# A nanobody against a Desulfobulbus thioesterase-like protein

The target was a fluoroacetyl-CoA-specific thioesterase-like domain-containing protein from Desulfobulbus sp., possibly just one domain of it.

Target sequence: MKHTMPTPVGSEDNQFSEIFQVTPADCISAIDDSLPSLLGTYILVKWMEIVSAKNSNRQLDDRHLTVGERITIEHTGMAVPGEDVTILSVLERQEKRKIYFRLEAVCKGKTIATGTHKRAVLPLKILKRMMADL

Starting nanobody: QVQLVESGGGLVQAGGSLRLSCAASGFIFSLVTMYWYRQAPGKEREWVAAIDLDGDDIEYADSVKGRFTISRDNAKNTVYLQMNSLKPEDTAVYYCYVKRQEEYWGQGTQVTVSA

Predicted structure:
Amino acid sequence: MKHTMPTPVGSEDNQFSEIFQVTPADCISAIDDSLPSLLGTYILVKWMEIVSAKNSNRQLDDRHLTVGERITIEHTGMAVPGEDVTILSVLERQEKRKIYFRLEAVCKGKTIATGTHKRAVLPLKILKRMMADL
Amino acid sequence: QVQLVESGGGLVQAGGSLRLSCAASGFIFSLVTMYWYRQAPGKEREWVAAIDLDGDDIEYADSVKGRFTISRDNAKNTVYLQMNSLKPEDTAVYYCYVKRQEEYWGQGTQVTVSA
């Protein structure tokens, strides 16, 4: 960690996790019934963004929100209906109004996915102005 | 555990200056707006100044504009209030404040401005 680099976010307050129980609707068989009942990569992406948004929302005041800009996932293990998947989101780095997360998904004590995520911190006032121009 | 600890208060003659500090811990300081409030004897607590997470957006109460300067040092988790041209009516307990999911107040630091 270098002094001139983006400020690292330390302490236990920078982490958030949530457990999701896999349902048949979360599996690729929901796309096509000829496919196996295995947790879809796109569902992991969804869960990882949800947990990261909650992680950042715990940190922010009511004048700001975050929007997702990038997510990268490496899907390395399987999960099936009825299994619990823990999504861990670590807010590890901040550059001004950009915040960066390291992500992990764990099922039955094994890592089944890892990733990174970038979110932008926006003033609510600015977003409302942008939306009024739509 | 959120903590806000103010310091730098004291007794000063009118026209003088003081610099208040608020050391913050237990949350990610660089992601929140920080505020100063004050409460004079027998009066309601009033807002004084606010500074956005990276210092770009700063607001002041009309009563202190041009005399007070809010600043922050995100590397030290500290917000400051530089108070110049102090008047007796600035006499108050000054509080550091943040609102995330819940409101958090410091213990306050007394500023007394004598005529």

The site centred on target residues R58 to H64, which include acidic D61 and D62 beside basic R63. Around them lay the loop residues V9 and N14, the strand residues L91, Q94 and I99, and a basic loop carrying K96 and R97.

All structures and outcomes here were computed, and none was checked at the bench. Each mutant carried swaps in the nanobody and was compared with the working design, the best up to that point. Numbering runs sequentially along each chain rather than by an antibody scheme.

## CDR2 and the basic residues of the site

D54L/R100L: a worse binder, by prediction. In CDR2, D54 had formed a salt bridge with target R97; leucine instead lay against target K96 and R97, while the nanobody's D56 took up the bridge. In CDR3, R100 had hydrogen-bonded to the backbone of target R58, whereas leucine only grazed target Q59 to D61. The nanobody's L31 and L53 each lost a contact too, and neither swap could be blamed alone.

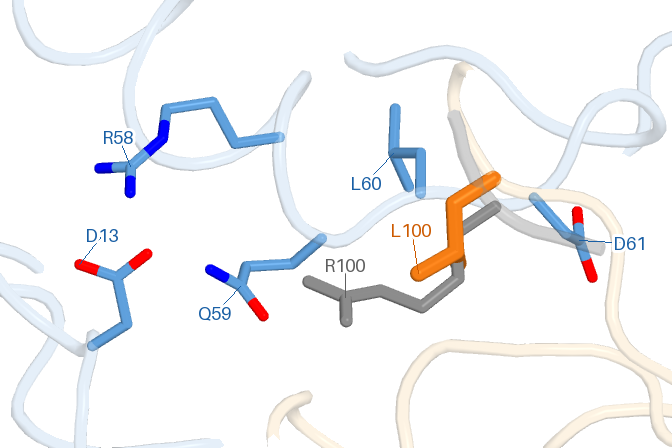
R100L near target R58, Q59, L60 and D61, with the old side chain gray, the new one orange and target residues blue. Dashes in these pictures mark polar contacts in a single prediction; the text goes by what most predictions agree on, which may be fewer bonds.

Under D52N/E59R, interaction with the target was predicted to be disfavoured. D52 had hydrogen-bonded to target H64 and paired with target R97, and E59 had paired with target R63. No reliable pose emerged, but neutralising one acid and reversing the other plausibly suited these arginines poorly.

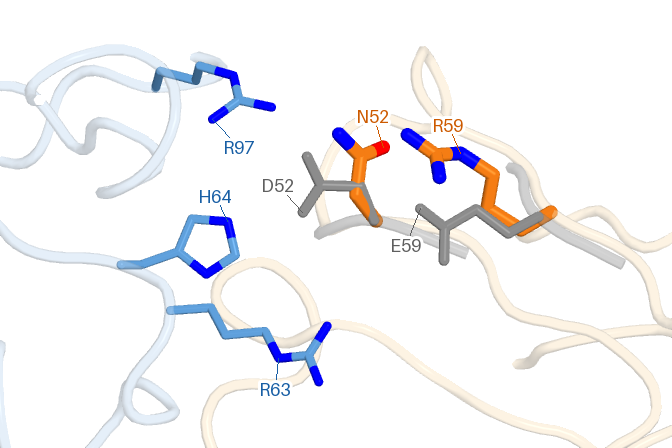
D52N/E59R with target R63, H64 and R97.

S30F/D54L yielded a binder expected to grip less firmly than the working design. S30, in CDR1, had hydrogen-bonded to target Q94 through both backbone and side chain. Phenylalanine adds bulk and has no hydroxyl, and D54L again removed a charge facing target R97. The mutant could not be placed with confidence, leaving the cause open.

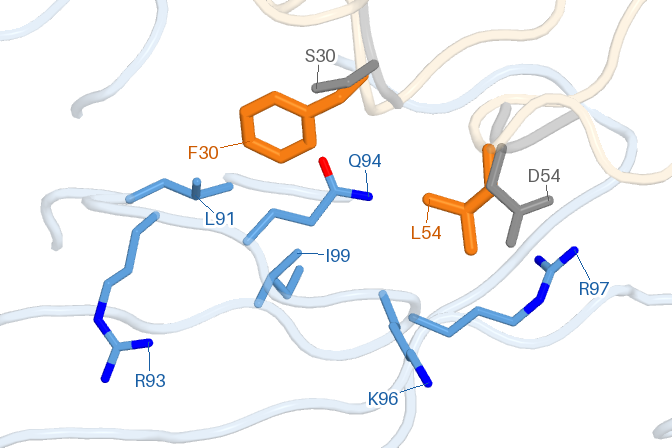
S30F/D54L with target L91, Q94, K96 and R97.

G26Y/L53A, applied to the same design, gave a much looser binder in the model, with no dependable pose. G26 had made no lasting target contact, while L53 had rested on target H64 and R97. Alanine may have left that surface uncovered, though replacing a flexible glycine could also have disturbed CDR1.

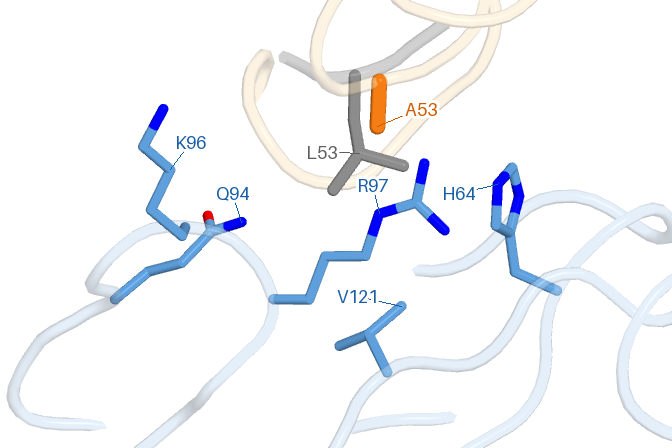
L53A with target H64, Q94, K96, R97 and V121.

## CDR1 along target Q59 and Q94

S30D/K99L: a far worse predicted binder. The swaps put a charge where serine had bonded to target Q94 and removed the CDR3 salt bridge between K99 and target D62. With the binding mode uncertain, I could not separate their effects.

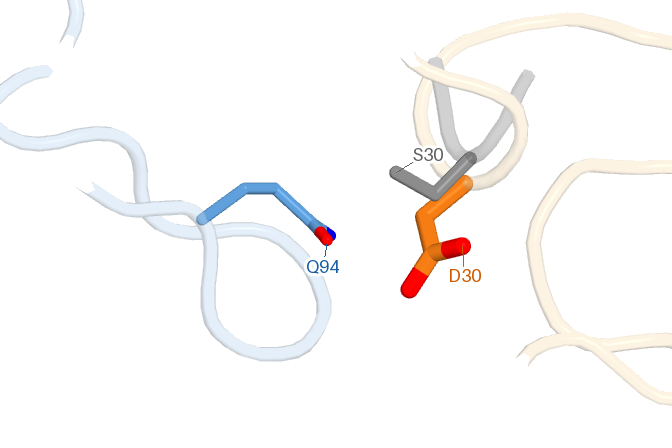
S30D beside target Q94.

With L31N/E59D, the computed interaction was strongly disfavoured and the pose unresolved. L31 had nestled against target Q59, L60 and Q94, packing that a polar asparagine would probably reproduce badly. Aspartate kept the charge of E59 but had less reach toward target R63.

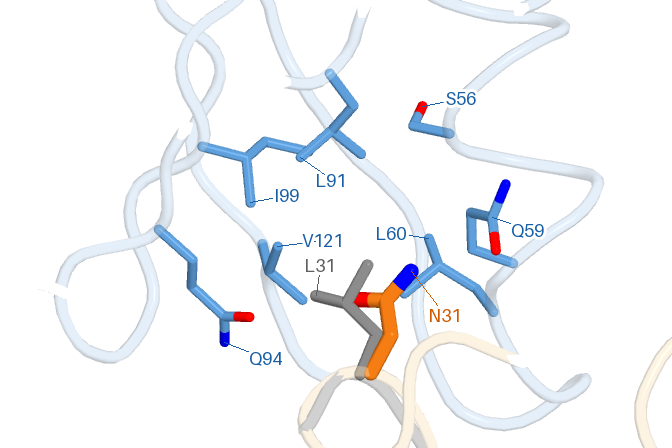
L31N laid onto the earlier pose, near target Q59, L60, Q94 and I99.

I28L/Y35A gave a nanobody predicted to hold the target less firmly. I28 had contacted target V9, N14 and Q59, and Y35 had hydrogen-bonded to target R63. Leucine changed the branching at the first position, and alanine could not make the bond at the second. No trustworthy pose showed which mattered.

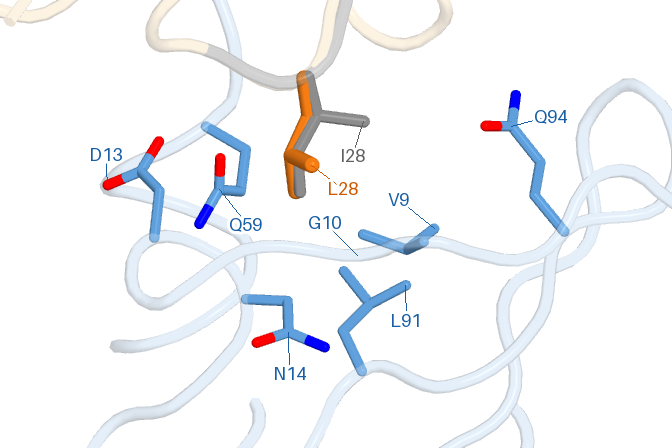
I28L laid onto the earlier pose, near target V9, N14, Q59 and L91.

S30G/K99Y produced a tighter binder in the model and became the working design. Glycine kept the backbone hydrogen bond to target Q94, and tyrosine packed against target D62 in place of the salt bridge. The pose shifted, bringing the nanobody's I28 against target L91 and letting its Q101 bond to the backbone of target R58. Neither the serine hydroxyl nor the lysine charge was therefore essential, and the gain may have come from the new seating.

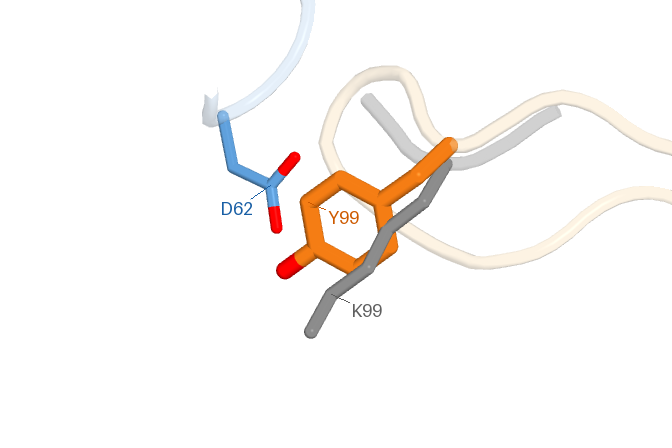
K99Y beside target D62.

L31Q/V32R: a much poorer binder, as computed, with no convincing pose. L31 now touched target I99 as well as Q59, L60 and Q94, and V32 lay against target D61. Arginine might seem a natural partner for that aspartate, but exchanging two adjacent hydrophobic residues for long polar ones probably spoiled the fit.

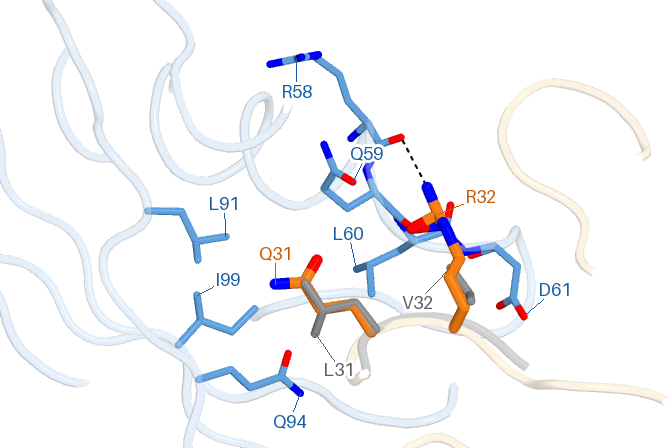
L31Q/V32R with target Q59, L60, D61, Q94 and I99.

Under I28F/L31N/Y35W, binding was predicted to be heavily disfavoured. Larger rings replaced I28, which had lain against target Q59 and L91, and Y35, the partner of target R63. The pose was unreliable, although this was another large loss involving a polar replacement for L31.

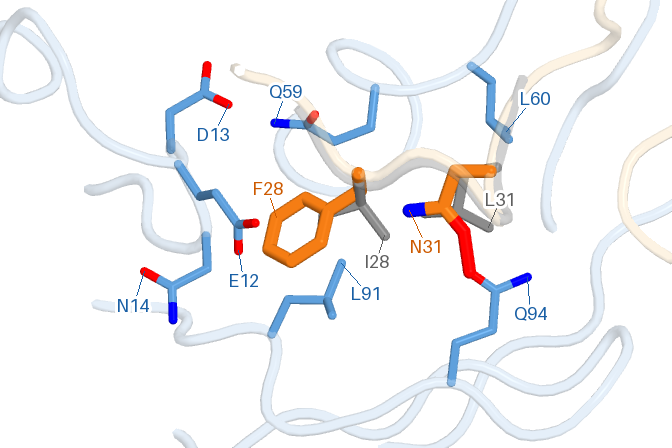
L31N and I28F with target N14, Q59, L60, L91 and Q94.

## The flanks at target N14, H64 and R97

F27L/I28N/D54L yielded a binder expected to grip more firmly, and all three swaps were carried forward. Position 27 made no consistent target contact before or after. N28 traded isoleucine's packing on target Q59 and L91 for hydrogen bonds to target N14 and Q59 and contact with V9, a sensible match of amide to amides. L54 lay along target K96 and R97, whose side chains have hydrocarbon stems. The pose shifted, and the nanobody's R100 lost its bond to target R58. D54L had appeared in two weaker mutants, so its own contribution remained unclear.

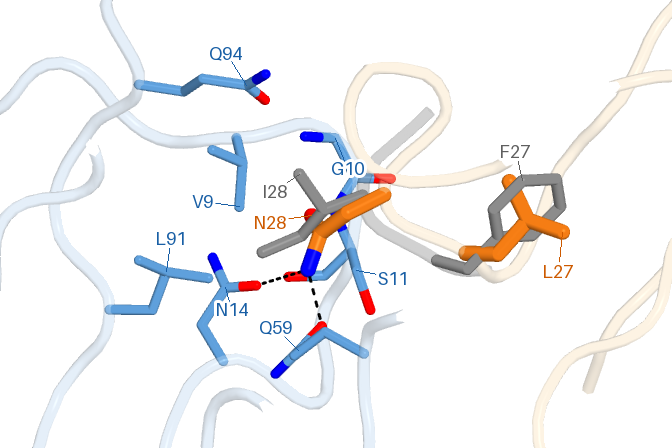
I28N and F27L with target V9, N14, Q59 and L91.

N28Q/L53N, applied to this design, loosened the modelled binding. Glutamine, one carbon longer, lost the hydrogen bonds to target N14 and Q59 and simply rested against Q59 and L91. N53 kept leucine's contact with target H64 and added a hydrogen bond, but the nanobody's D52 lost its own bond to that histidine. A new backbone bond between the nanobody's L31 and target D61 evidently did not compensate.

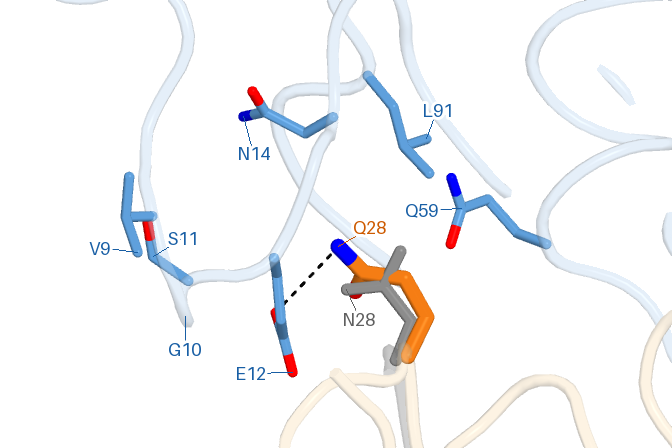
N28Q with target V9, N14, Q59 and L91.

L31Q/D52W: a far weaker binder, by prediction, and one that could not be confidently placed. Glutamine made the residue against target Q59, L60 and Q94 polar, while tryptophan replaced the small acid linking target H64 and R97. Either could have been costly.

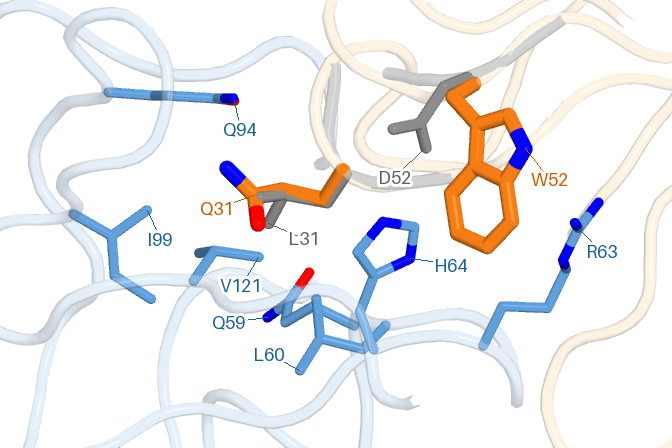
D52W and L31Q laid onto the earlier pose, near target Q59, L60, H64 and Q94.

## Around target D61, D62 and R63

With Y35G/L54H, the predicted interaction was strongly disfavoured. Glycine removed the side chain that had bonded to target R63, and histidine put a polar ring where leucine had lain along target K96 and R97. No settled pose was available to tell these apart.

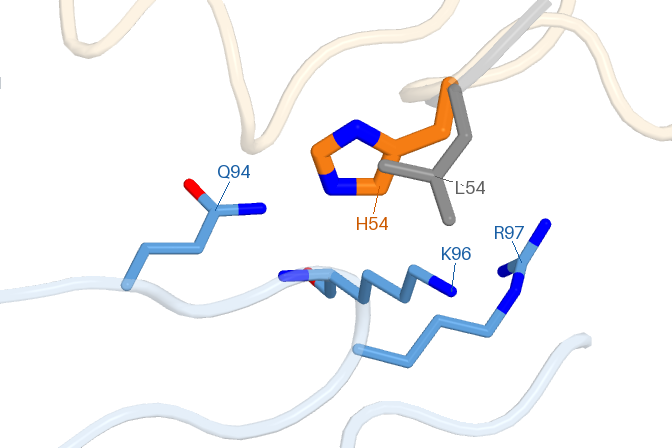
L54H laid onto the earlier pose, near target Q94, K96 and R97.

Y35D/I58T gave a nanobody predicted to hold on more firmly, and it became the working design. Aspartate turned tyrosine's hydrogen bond to target R63 into a salt bridge, while position 58, in CDR2, had no persistent target contact either way. Charge pairing was the likelier explanation, though it was not tested alone. Small size seemed insufficient, since alanine and glycine at 35 had both appeared in weaker mutants.

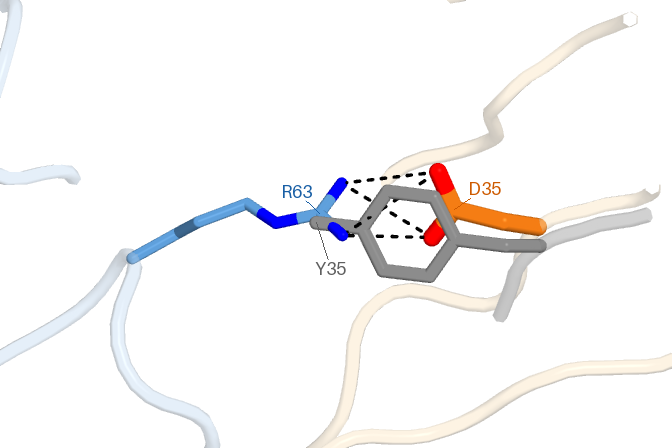
Y35D beside target R63.

Y97W/Y99H made for a looser binder in the calculations. Either ring at CDR3 position 97 only brushed target R63. Y99 had covered target D61 and D62, whereas histidine touched only D62, albeit with a hydrogen bond. The nanobody's R100 gained contact with target R58, but V32 left target D61 and Q101 lost its backbone partner at R58. Those losses may have outweighed the additions.

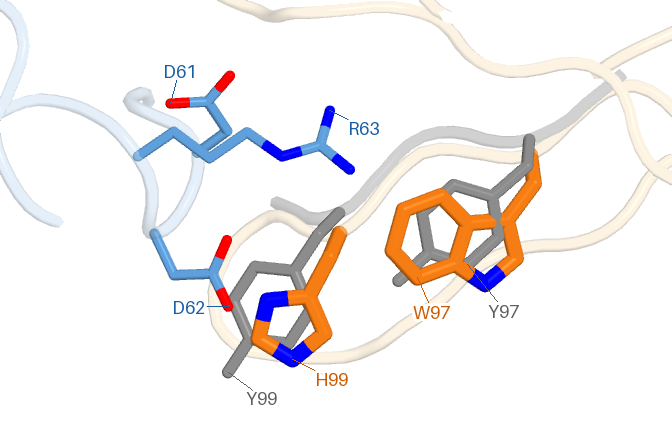
Y99H and Y97W with target D61, D62 and R63.

G30Q/R100W: a much worse predicted binder. Q30 retained glycine's backbone bond to target Q94. W100 stayed against target Q59, as arginine had, and added hydrogen bonds to the backbone of target R58 and Q59. Elsewhere the nanobody's L53 gained contact with target R97 and its Q101 stopped packing against target R58. These contacts did not explain so large a loss.

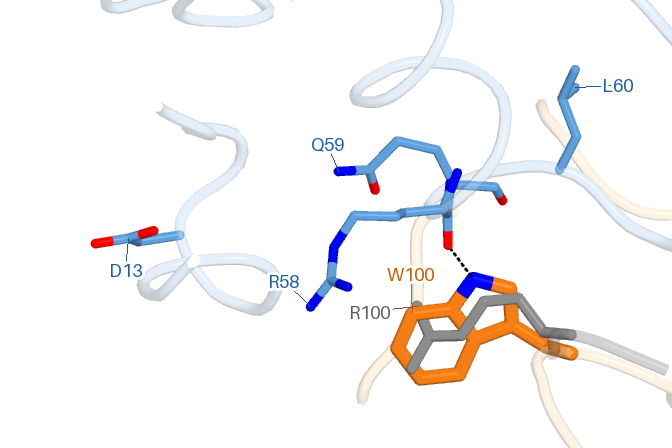
R100W with target D13, R58, Q59 and L60.

Under T33S/Y97L/Y99F, computed binding was greatly disfavoured. Serine kept both of T33's hydrogen bonds to target D61 but, lacking the methyl, no longer packed against target R63. L97 lost even tyrosine's slight touch on that arginine, and F99 contacted target D62 without D61. The nanobody's Q101 again lost its bond to target R58. Several small subtractions may have added up.

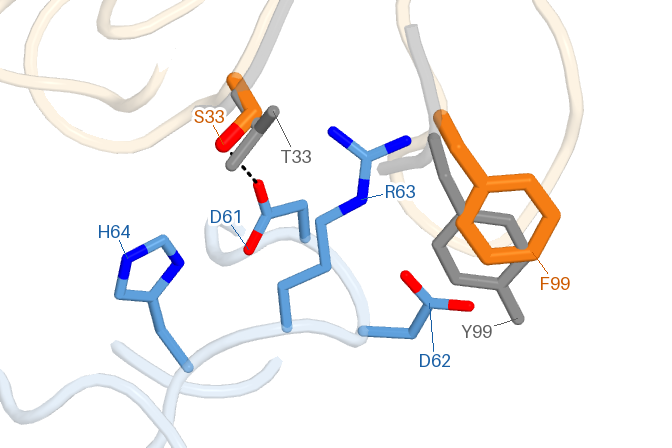
T33S and Y99F with target D61, D62, R63 and H64.

## What the target wants from a binder

The best design overall was the Y35D/I58T mutant, carrying F27L/I28N/S30G/Y35D/D54L/I58T/K99Y relative to the start. It was predicted to bind far better than the starting nanobody, with a confidently modelled interface.

Final nanobody: QVQLVESGGGLVQAGGSLRLSCAASGLNFGLVTMDWYRQAPGKEREWVAAIDLLGDDTEYADSVKGRFTISRDNAKNTVYLQMNSLKPEDTAVYYCYVYRQEEYWGQGTQVTVSA

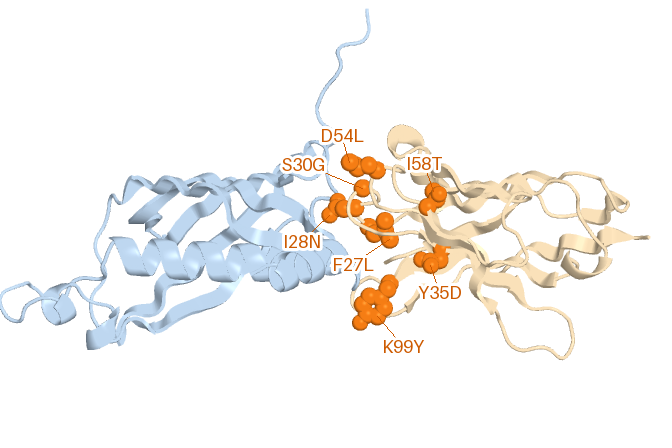
The whole final complex, with the target pale blue, the nanobody pale orange and side chains that differ from the start as orange spheres.

Because swaps always came in groups, the preferences at single positions are inferences. In CDR1, the predictions favoured a short amide at 28 for target N14 and Q59, and glycine at 30 with its backbone bonded to target Q94. They also favoured hydrophobic L31 against target Q59, L60, Q94 and I99, with V32 and T33 meeting target D61.

Facing the target's basic residues, they favoured acids: the nanobody's D35 paired with target R63, D52 and D56 with target R97, and D57 with target K125. Leucines at 53 and 54 supplied packing against target H64 and the K96–R97 loop. In CDR3, they favoured tyrosine at 99 across target D61 and D62, with R100 on target Q59 and Q101 bonded to the backbone of target R58.

The changes to avoid, on these predictions, were polar residues at 31, larger side chains at 30, loss of the acid at 52, and residues at 35 that could not engage target R63. An added hydrogen bond was no guarantee of improvement, particularly when existing contacts were lost with it.